# Side-chain swaps in a nanobody designed against a Lysobacter HEAT-like repeat protein

The target is a HEAT-like repeat family protein from Lysobacter antibioticus.

Target sequence: MGPFRDGWTKQDVEAAIARGLPEELLYVPIVIGMDPPDCGWAEAICLSLAGHPDFNVRGNAVLGLGHLARTCRRLDLVAAVPAIAAALRDDNAHVRGQADNAADDLLHYLGVRVPGHVP

Starting nanobody, numbered sequentially rather than by an antibody scheme: QVQLVETGGGLVQAGGSLRLSCVASGGKIFLYNMGWFRQAPGKERDFVAGIDNNDGDPYYQDSVKGRFTISRDNAKNTVYLQMNSLKPEDTAVYYCKAVSDIGHGGGPIYDVWGRGTLVTVSS

Structure prediction before any mutation:
């Protein structure tokens, strides 16, 4: 949980995003995906971070979209599916692994198969 | 700014077919991920089908897979939804959506909706 080990608020997450440190940012999608105080807010953050140059940050952002499929039972799939599909083809193995897990969650919880996913 | 207009809705008997069109203006659809959503009375707007801007395979909600086909014609700046084997539960207002692609560096995402077209499937 890193900087969020002892609990967190939306303001704490927004402050971490403003600092922009990858060693903090990689935890953001995990905590907001597991316990979103606002599903739209959490999804927007995960989508924004899914393009991050740091592979830990973008891989965890993609995993966070999968968590939101479970915790929110809805996503903007016209945004989320292409993001996960691109991550399945990422050059980085961590990102590809997180994308595979997220795609499993979209299939299981939302009934949509991400192109390129082998269940 | 891109603007979307849906057409092709109407009244059809169960088992019938309709083809919806979404014509874009003020922008090129090949720059956007495109999708169809629907909203039945008293329900939230639900995903139906999507197609990304990178010629990826279309993707579908399980309940319409095999019956509905999304496609696009970049030359006509139009996205289609072919709806076959229609059921009463497909009755809804159908909306087209365009979403900007996610660039490297995590740039902002914005979206645009059409105004919708009504599809009514009678028993």
């Amino acid at each position: 949980m890193g900087p969020f080990r002892d609990g967190w608020t939306k303001q704490d997450v927004e402050a971490a995003i403003a600092r922009g440190l990858p060693e903090e940012l990689l935890y953001v999608p995990i905590v907001i995906g597991m316990d979103p105080p606002d599903c739209g807010w959490a999804e927007a953050i995960c989508l924004s971070l899914a393009g991050h140059p740091d592979f830990n940050v973008r891989g965890n952002a993609v995993l966070g979209l999968g968590h939101l499929a479970r915790t929110c039972r809805r996503l903007d799939l016209v945004a989320a599916v292409p993001a996960i599909a691109a991550a399945l083809r990422d050059d980085n193995a961590h990102v590809r692994g997180q994308a595979d897990n997220a795609a499993d969650d979209l299939l299981h919880y939302l009934g949509v198969r991400v192109p390129g996913h082998v269940p | 700014q891109v603007q979307l207009v849906e057409t092709g809705g109407g009244l059809v008997q169960a088992g019938g077919s309709l083809r919806l069109s979404c014509v874009a203006s003020g922008g090129k659809i090949f720059l956007y991920n495109m999708g169809w959503f629907r909203q039945a009375p008293g329900k939230e707007r639900d995903f139906v089908a999507g197609i990304d801007n990178n010629d990826g395979d279309p993707y579908y909600q399980d309940s319409v897979k095999g019956r509905f086909t999304i496609s696009r014609d970049n030359a006509k700046n139009t996205v289609y939804l072919q709806m076959n084997s229609l059921k009463p539960e497909d009755t809804a207002v159908y909306y087209c959506k365009a979403v900007s692609d996610i660039g490297h560096g995590g740039g902002p995402i914005y979206d645009v909706w059409g105004r919708g077209t009504l599809v009514t499937v009678s028993s």

All structures and binding effects here are computed, so they are plausible estimates rather than measurements.

Variant 1. P58T ranks far worse than the starting design. Binder Pro58, in CDR2, has no lasting contact with the target, yet with threonine there the complex cannot be modelled reliably. Proline restricts the backbone and may help position the adjacent Tyr59, which lies against target Val81, Val112 and Pro115.

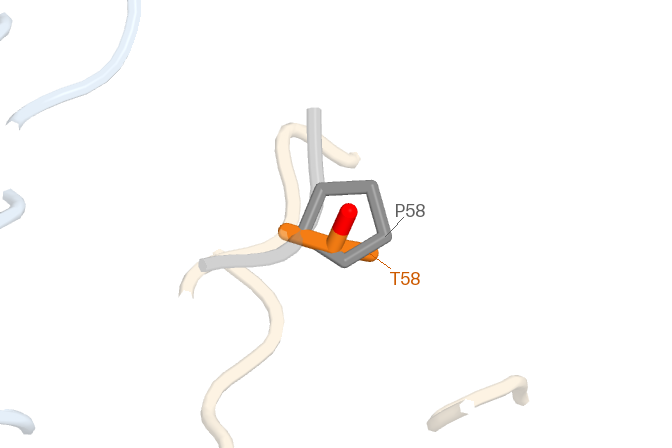
P58T overlaid on the earlier pose, with the old side chain gray and the new one orange; target residues, blue in close-ups, are too distant to appear. Only one of the repeated predictions is pictured each time, with dashes for its possible hydrogen bonds; the description keeps to bonds found in a majority of the models.

Variant 2. G35S is a large predicted loss against the starting design. Binder Gly35, in CDR1, only grazes target Val78, and the serine variant has no dependable placement on the target. Even a small side chain may be too much for this spot.

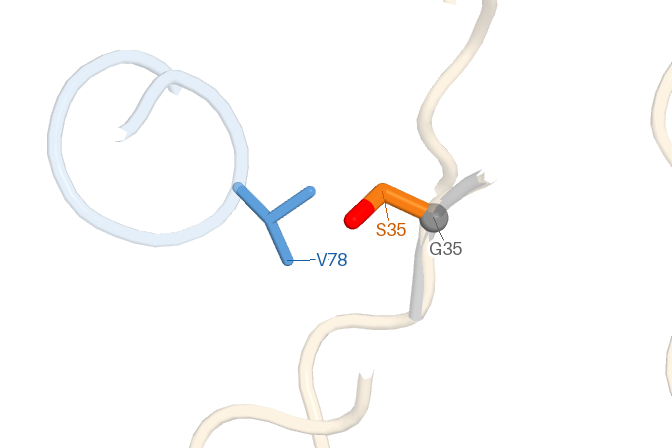
G35S overlaid on the earlier pose, beside target Val78.

Variant 3. With H104K, computed binding goes up, and the variant becomes the running best. Histidine and lysine at this CDR3 position both just brush target Gly51, but the backbone of binder Gly107 gains a hydrogen bond to target Ser48. The benefit may therefore come from how the loop settles, rather than from a lysine contact.

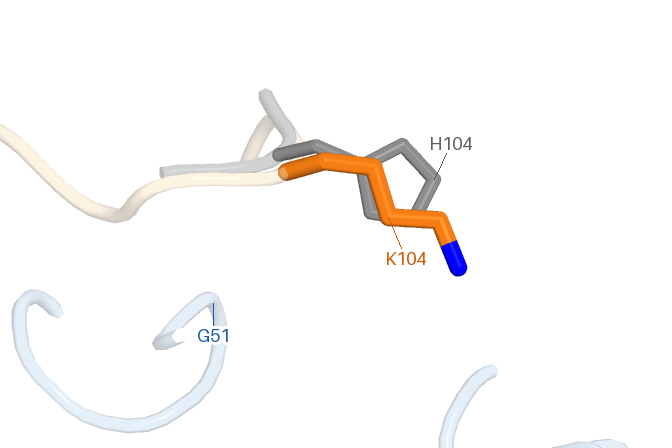
H104K near target Gly51.

Variant 4. K28R is predicted to be strongly deleterious and is not kept. Binder Lys28, in CDR1, does not consistently reach the target, and arginine preserves its positive charge, yet the binding mode becomes uncertain. The contacts do not explain this result.

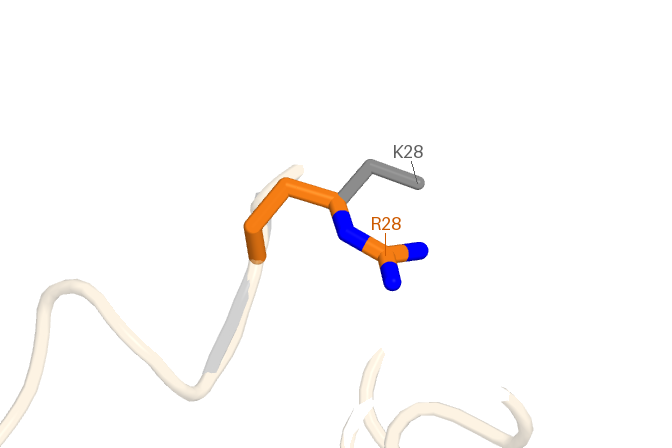
K28R superimposed on the earlier pose, with no target residue near enough to draw.

Variant 5. Computed binding drops sharply with G35Y. Where the binder's glycine lightly touches target Val78, tyrosine leaves no trustworthy model of the complex. Its ring probably crowds the target helix carrying Val78, consistent with the result for the much smaller serine.

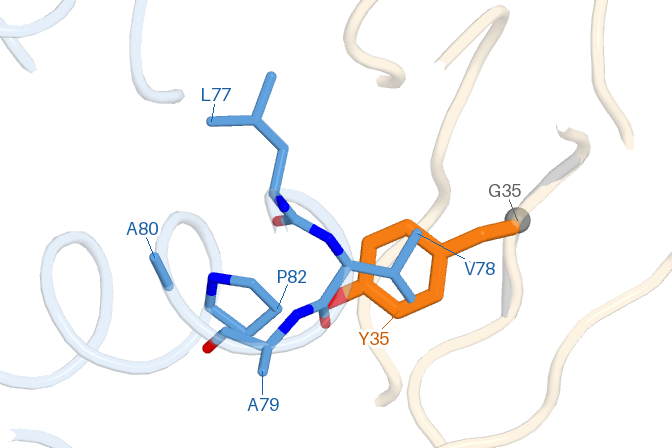
G35Y superimposed on the earlier pose, with target Leu77, Val78, Ala79, Ala80 and Pro82.

Variant 6. D57W ranks about level with the running best, which stays unchanged. Binder Asp57, in CDR2, rests against target Pro115, and tryptophan does the same. Aromatic rings often stack well on proline, but here the larger surface finds no new partner and brings no predicted advantage.

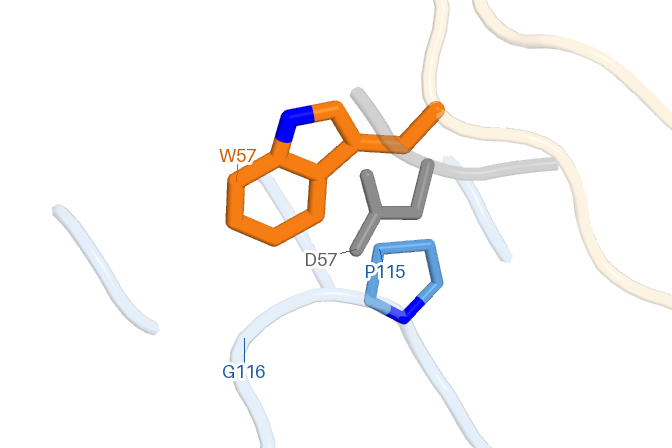
D57W with target Pro115 and Gly116.

Variant 7. D57R ranks far worse than the running best. The binder's aspartate sits against target Pro115, whereas the arginine variant cannot be placed with confidence. Since tryptophan is tolerated, neither bulk nor loss of the negative charge is a sufficient explanation; the added positive charge may be what suits this position poorly.

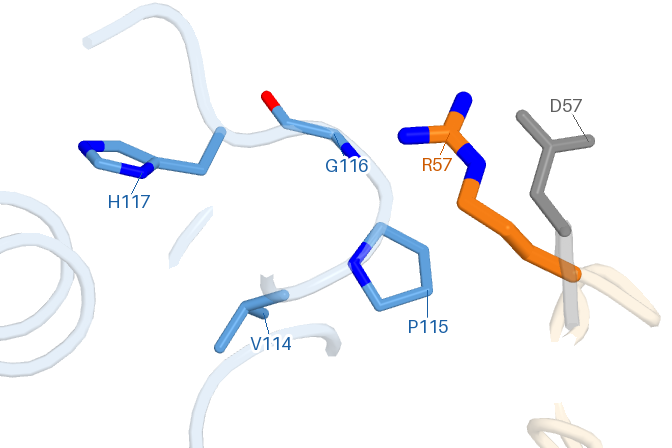
D57R overlaid on the earlier pose, with target Val114, Pro115, Gly116 and His117.

Variant 8. D52W is a predicted loss, so the running best stands. Binder Asp52, in CDR2, lies against target Pro82. Tryptophan keeps that contact and also reaches target Ala85 and Pro115. Touching more of the target does not help here, perhaps because fitting the large ring strains the surrounding interface.

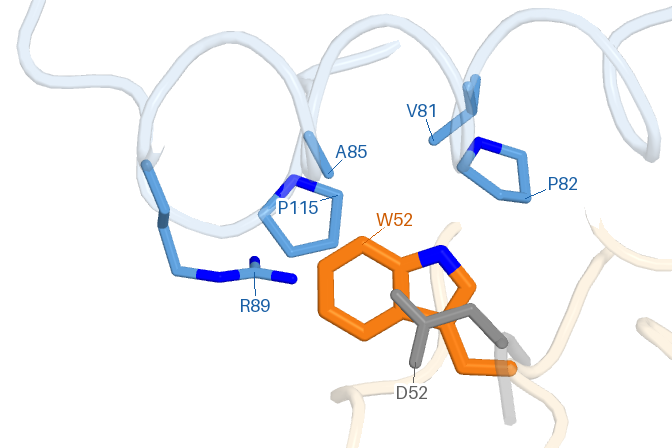
D52W among target Val81, Pro82, Ala85, Arg89 and Pro115.

Variant 9. G35E brings a steep fall in computed binding. The binder glycine's light contact with target Val78 gives way to an unresolved binding mode. Repulsion from target Asp76 could contribute, but small polar, aromatic and acidic replacements all fare badly, which points to a shared cause such as lack of room.

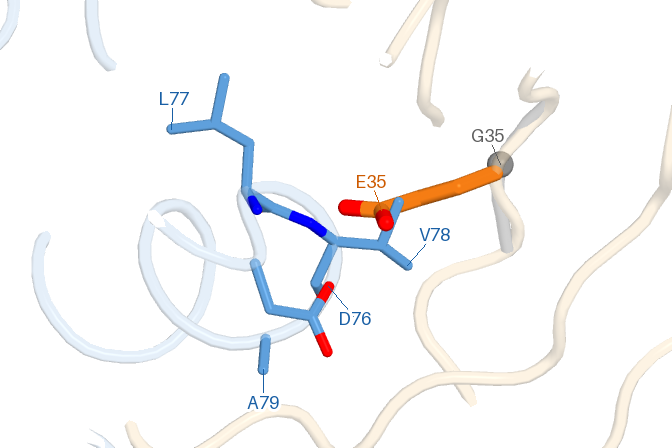
G35E superimposed on the earlier pose, with target Asp76, Leu77, Val78 and Ala79.

Variant 10. D55R is predicted to be beneficial, making H104K+D55R the running best. Binder Asp55, in CDR2, has no persistent target partner, while arginine lies against target Arg89 despite their like charges. Arginines can stack through their flat guanidinium groups, which may offset the repulsion. A backbone hydrogen bond between binder Asp62 and target Gly111, seen in the starting design, also reappears and may contribute.

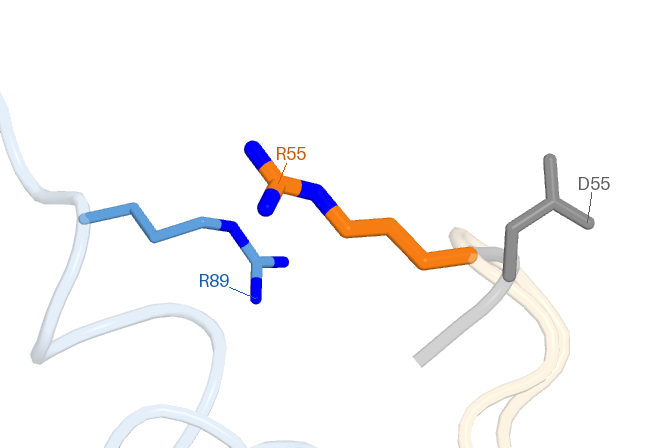
D55R beside target Arg89.

Variant 11. D52T ranks better, and the running best becomes H104K+D55R+D52T. The binder's threonine contacts target Pro82 just as aspartate does, so a change of partners cannot explain the gain. A compact, uncharged side chain with a methyl group plausibly suits the nonpolar proline ring better than either a carboxylate or the bulky tryptophan.

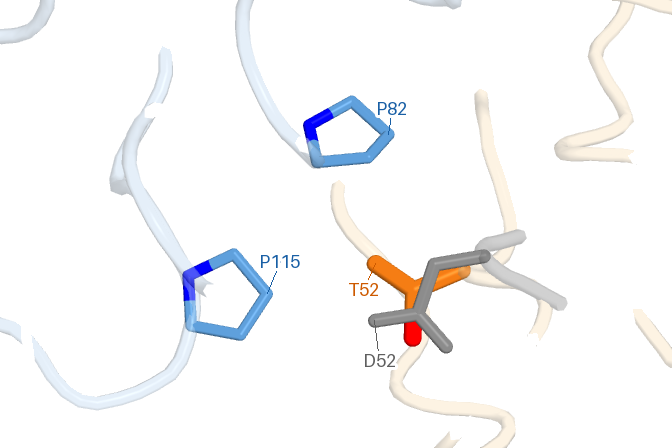
D52T with target Pro82 and Pro115.

Variant 12. N54E is predicted to be neutral and is not carried forward. Binder Asn54, in CDR2, only skims target Arg89, whereas glutamate forms a salt bridge with it. Meanwhile, binder Tyr59 loses its contact with target Val112. The two changes may cancel, or the salt bridge may be worth little in competition with water.

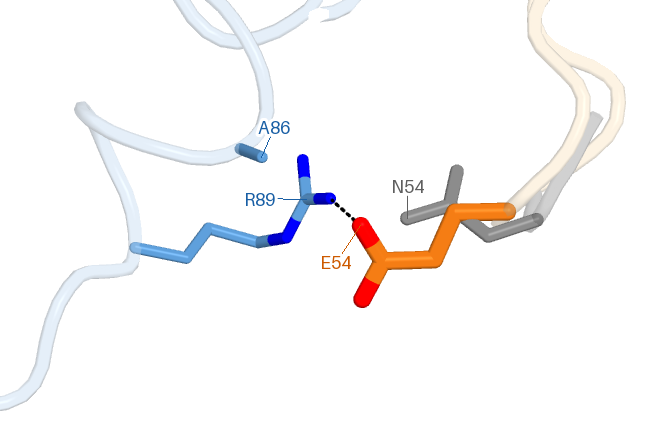
N54E with target Ala86 and Arg89.

Variant 13. G103Q leaves computed binding about the same, and glycine stays. Either residue at this CDR3 position makes only marginal contact with target Gly51. Elsewhere, binder Tyr59 gains packing against target Leu77 and loses it against Val112, and binder Asp62 loses its backbone hydrogen bond to target Gly111. These shifts have no evident net effect.

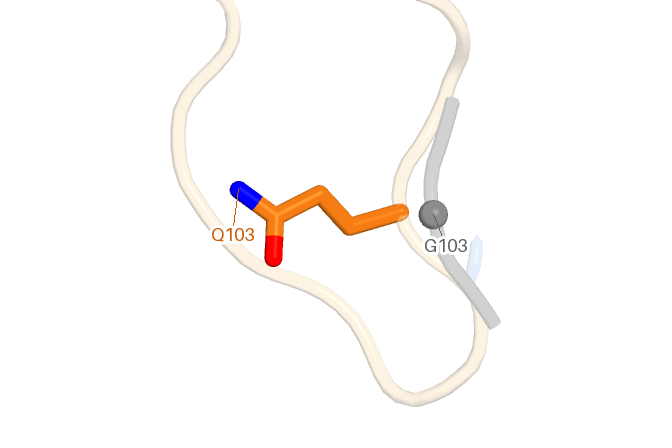
G103Q, with no target residue within drawing distance.

Variant 14. K104R gives neither a predicted gain nor a loss, so the running best keeps lysine. Both binder side chains are long and positively charged, and both scarcely reach target Gly51. Arginine finds no additional partner.

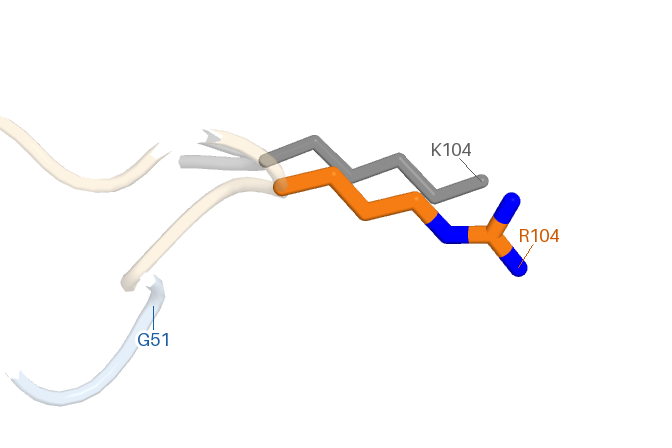
K104R near target Gly51.

Variant 15. Computed binding goes down with D57N, and the swap is dropped. Asparagine keeps the aspartate's contact with target Pro115, and binder Asn54 even gains a hydrogen bond to target Arg89. The contacts do not account for the loss, and neither does removal of the charge alone, since uncharged tryptophan is tolerated here.

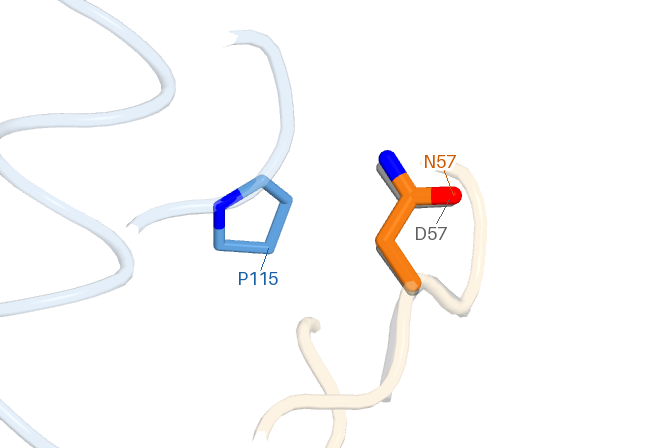
D57N beside target Pro115.

The best design overall is variant 11, D52T+D55R+H104K. It ranks far better than the starting design, and its interface is predicted with confidence.

Final sequence: QVQLVETGGGLVQAGGSLRLSCVASGGKIFLYNMGWFRQAPGKERDFVAGITNNRGDPYYQDSVKGRFTISRDNAKNTVYLQMNSLKPEDTAVYYCKAVSDIGKGGGPIYDVWGRGTLVTVSS

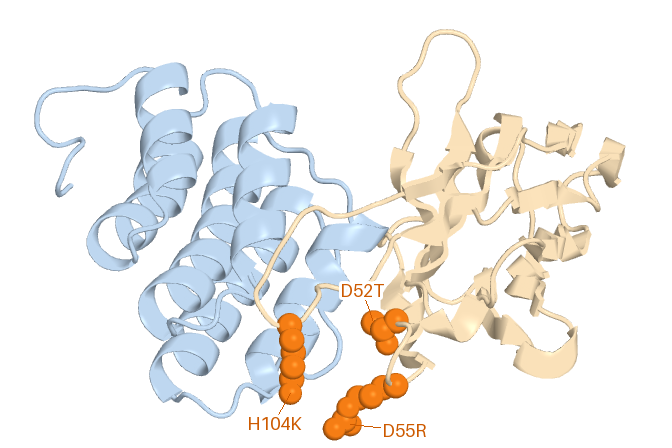
The final complex, with the target pale blue, the binder pale orange and the side chains changed by D52T+D55R+H104K as orange spheres.

The predictions favor a binder that covers the target's nonpolar surface with aromatic and aliphatic side chains. Binder Phe37, Phe47 and Val99 converge on target Val78. Binder Tyr59 lies against target Val81, Val112 and Pro115 and hydrogen bonds to the backbone of Leu77. In CDR3, Ile102 and Ile109 meet target Leu47, while Gly105 to Gly107 form backbone hydrogen bonds with target Gly51 and Ser48. Complementary charges add salt bridges, from binder Glu44 and Asp46 to target Arg74 and from binder Lys97 to target Asp76. None of these binder positions is varied, so their roles rest on the modelled contacts alone.

Among the binder positions tested, the predictions favor a compact threonine at 52 against target Pro82, arginine at 55 against target Arg89, and lysine or arginine at 104. Position 57 accepts aspartate or tryptophan, but fares worse with asparagine and far worse with arginine. The other swaps to avoid are tryptophan at 52, threonine for Pro58, arginine for Lys28 and, judging by all three replacements, any side chain at Gly35. Extra contacts alone do not ensure a predicted gain, and residues that hardly touch the target are not necessarily free to change.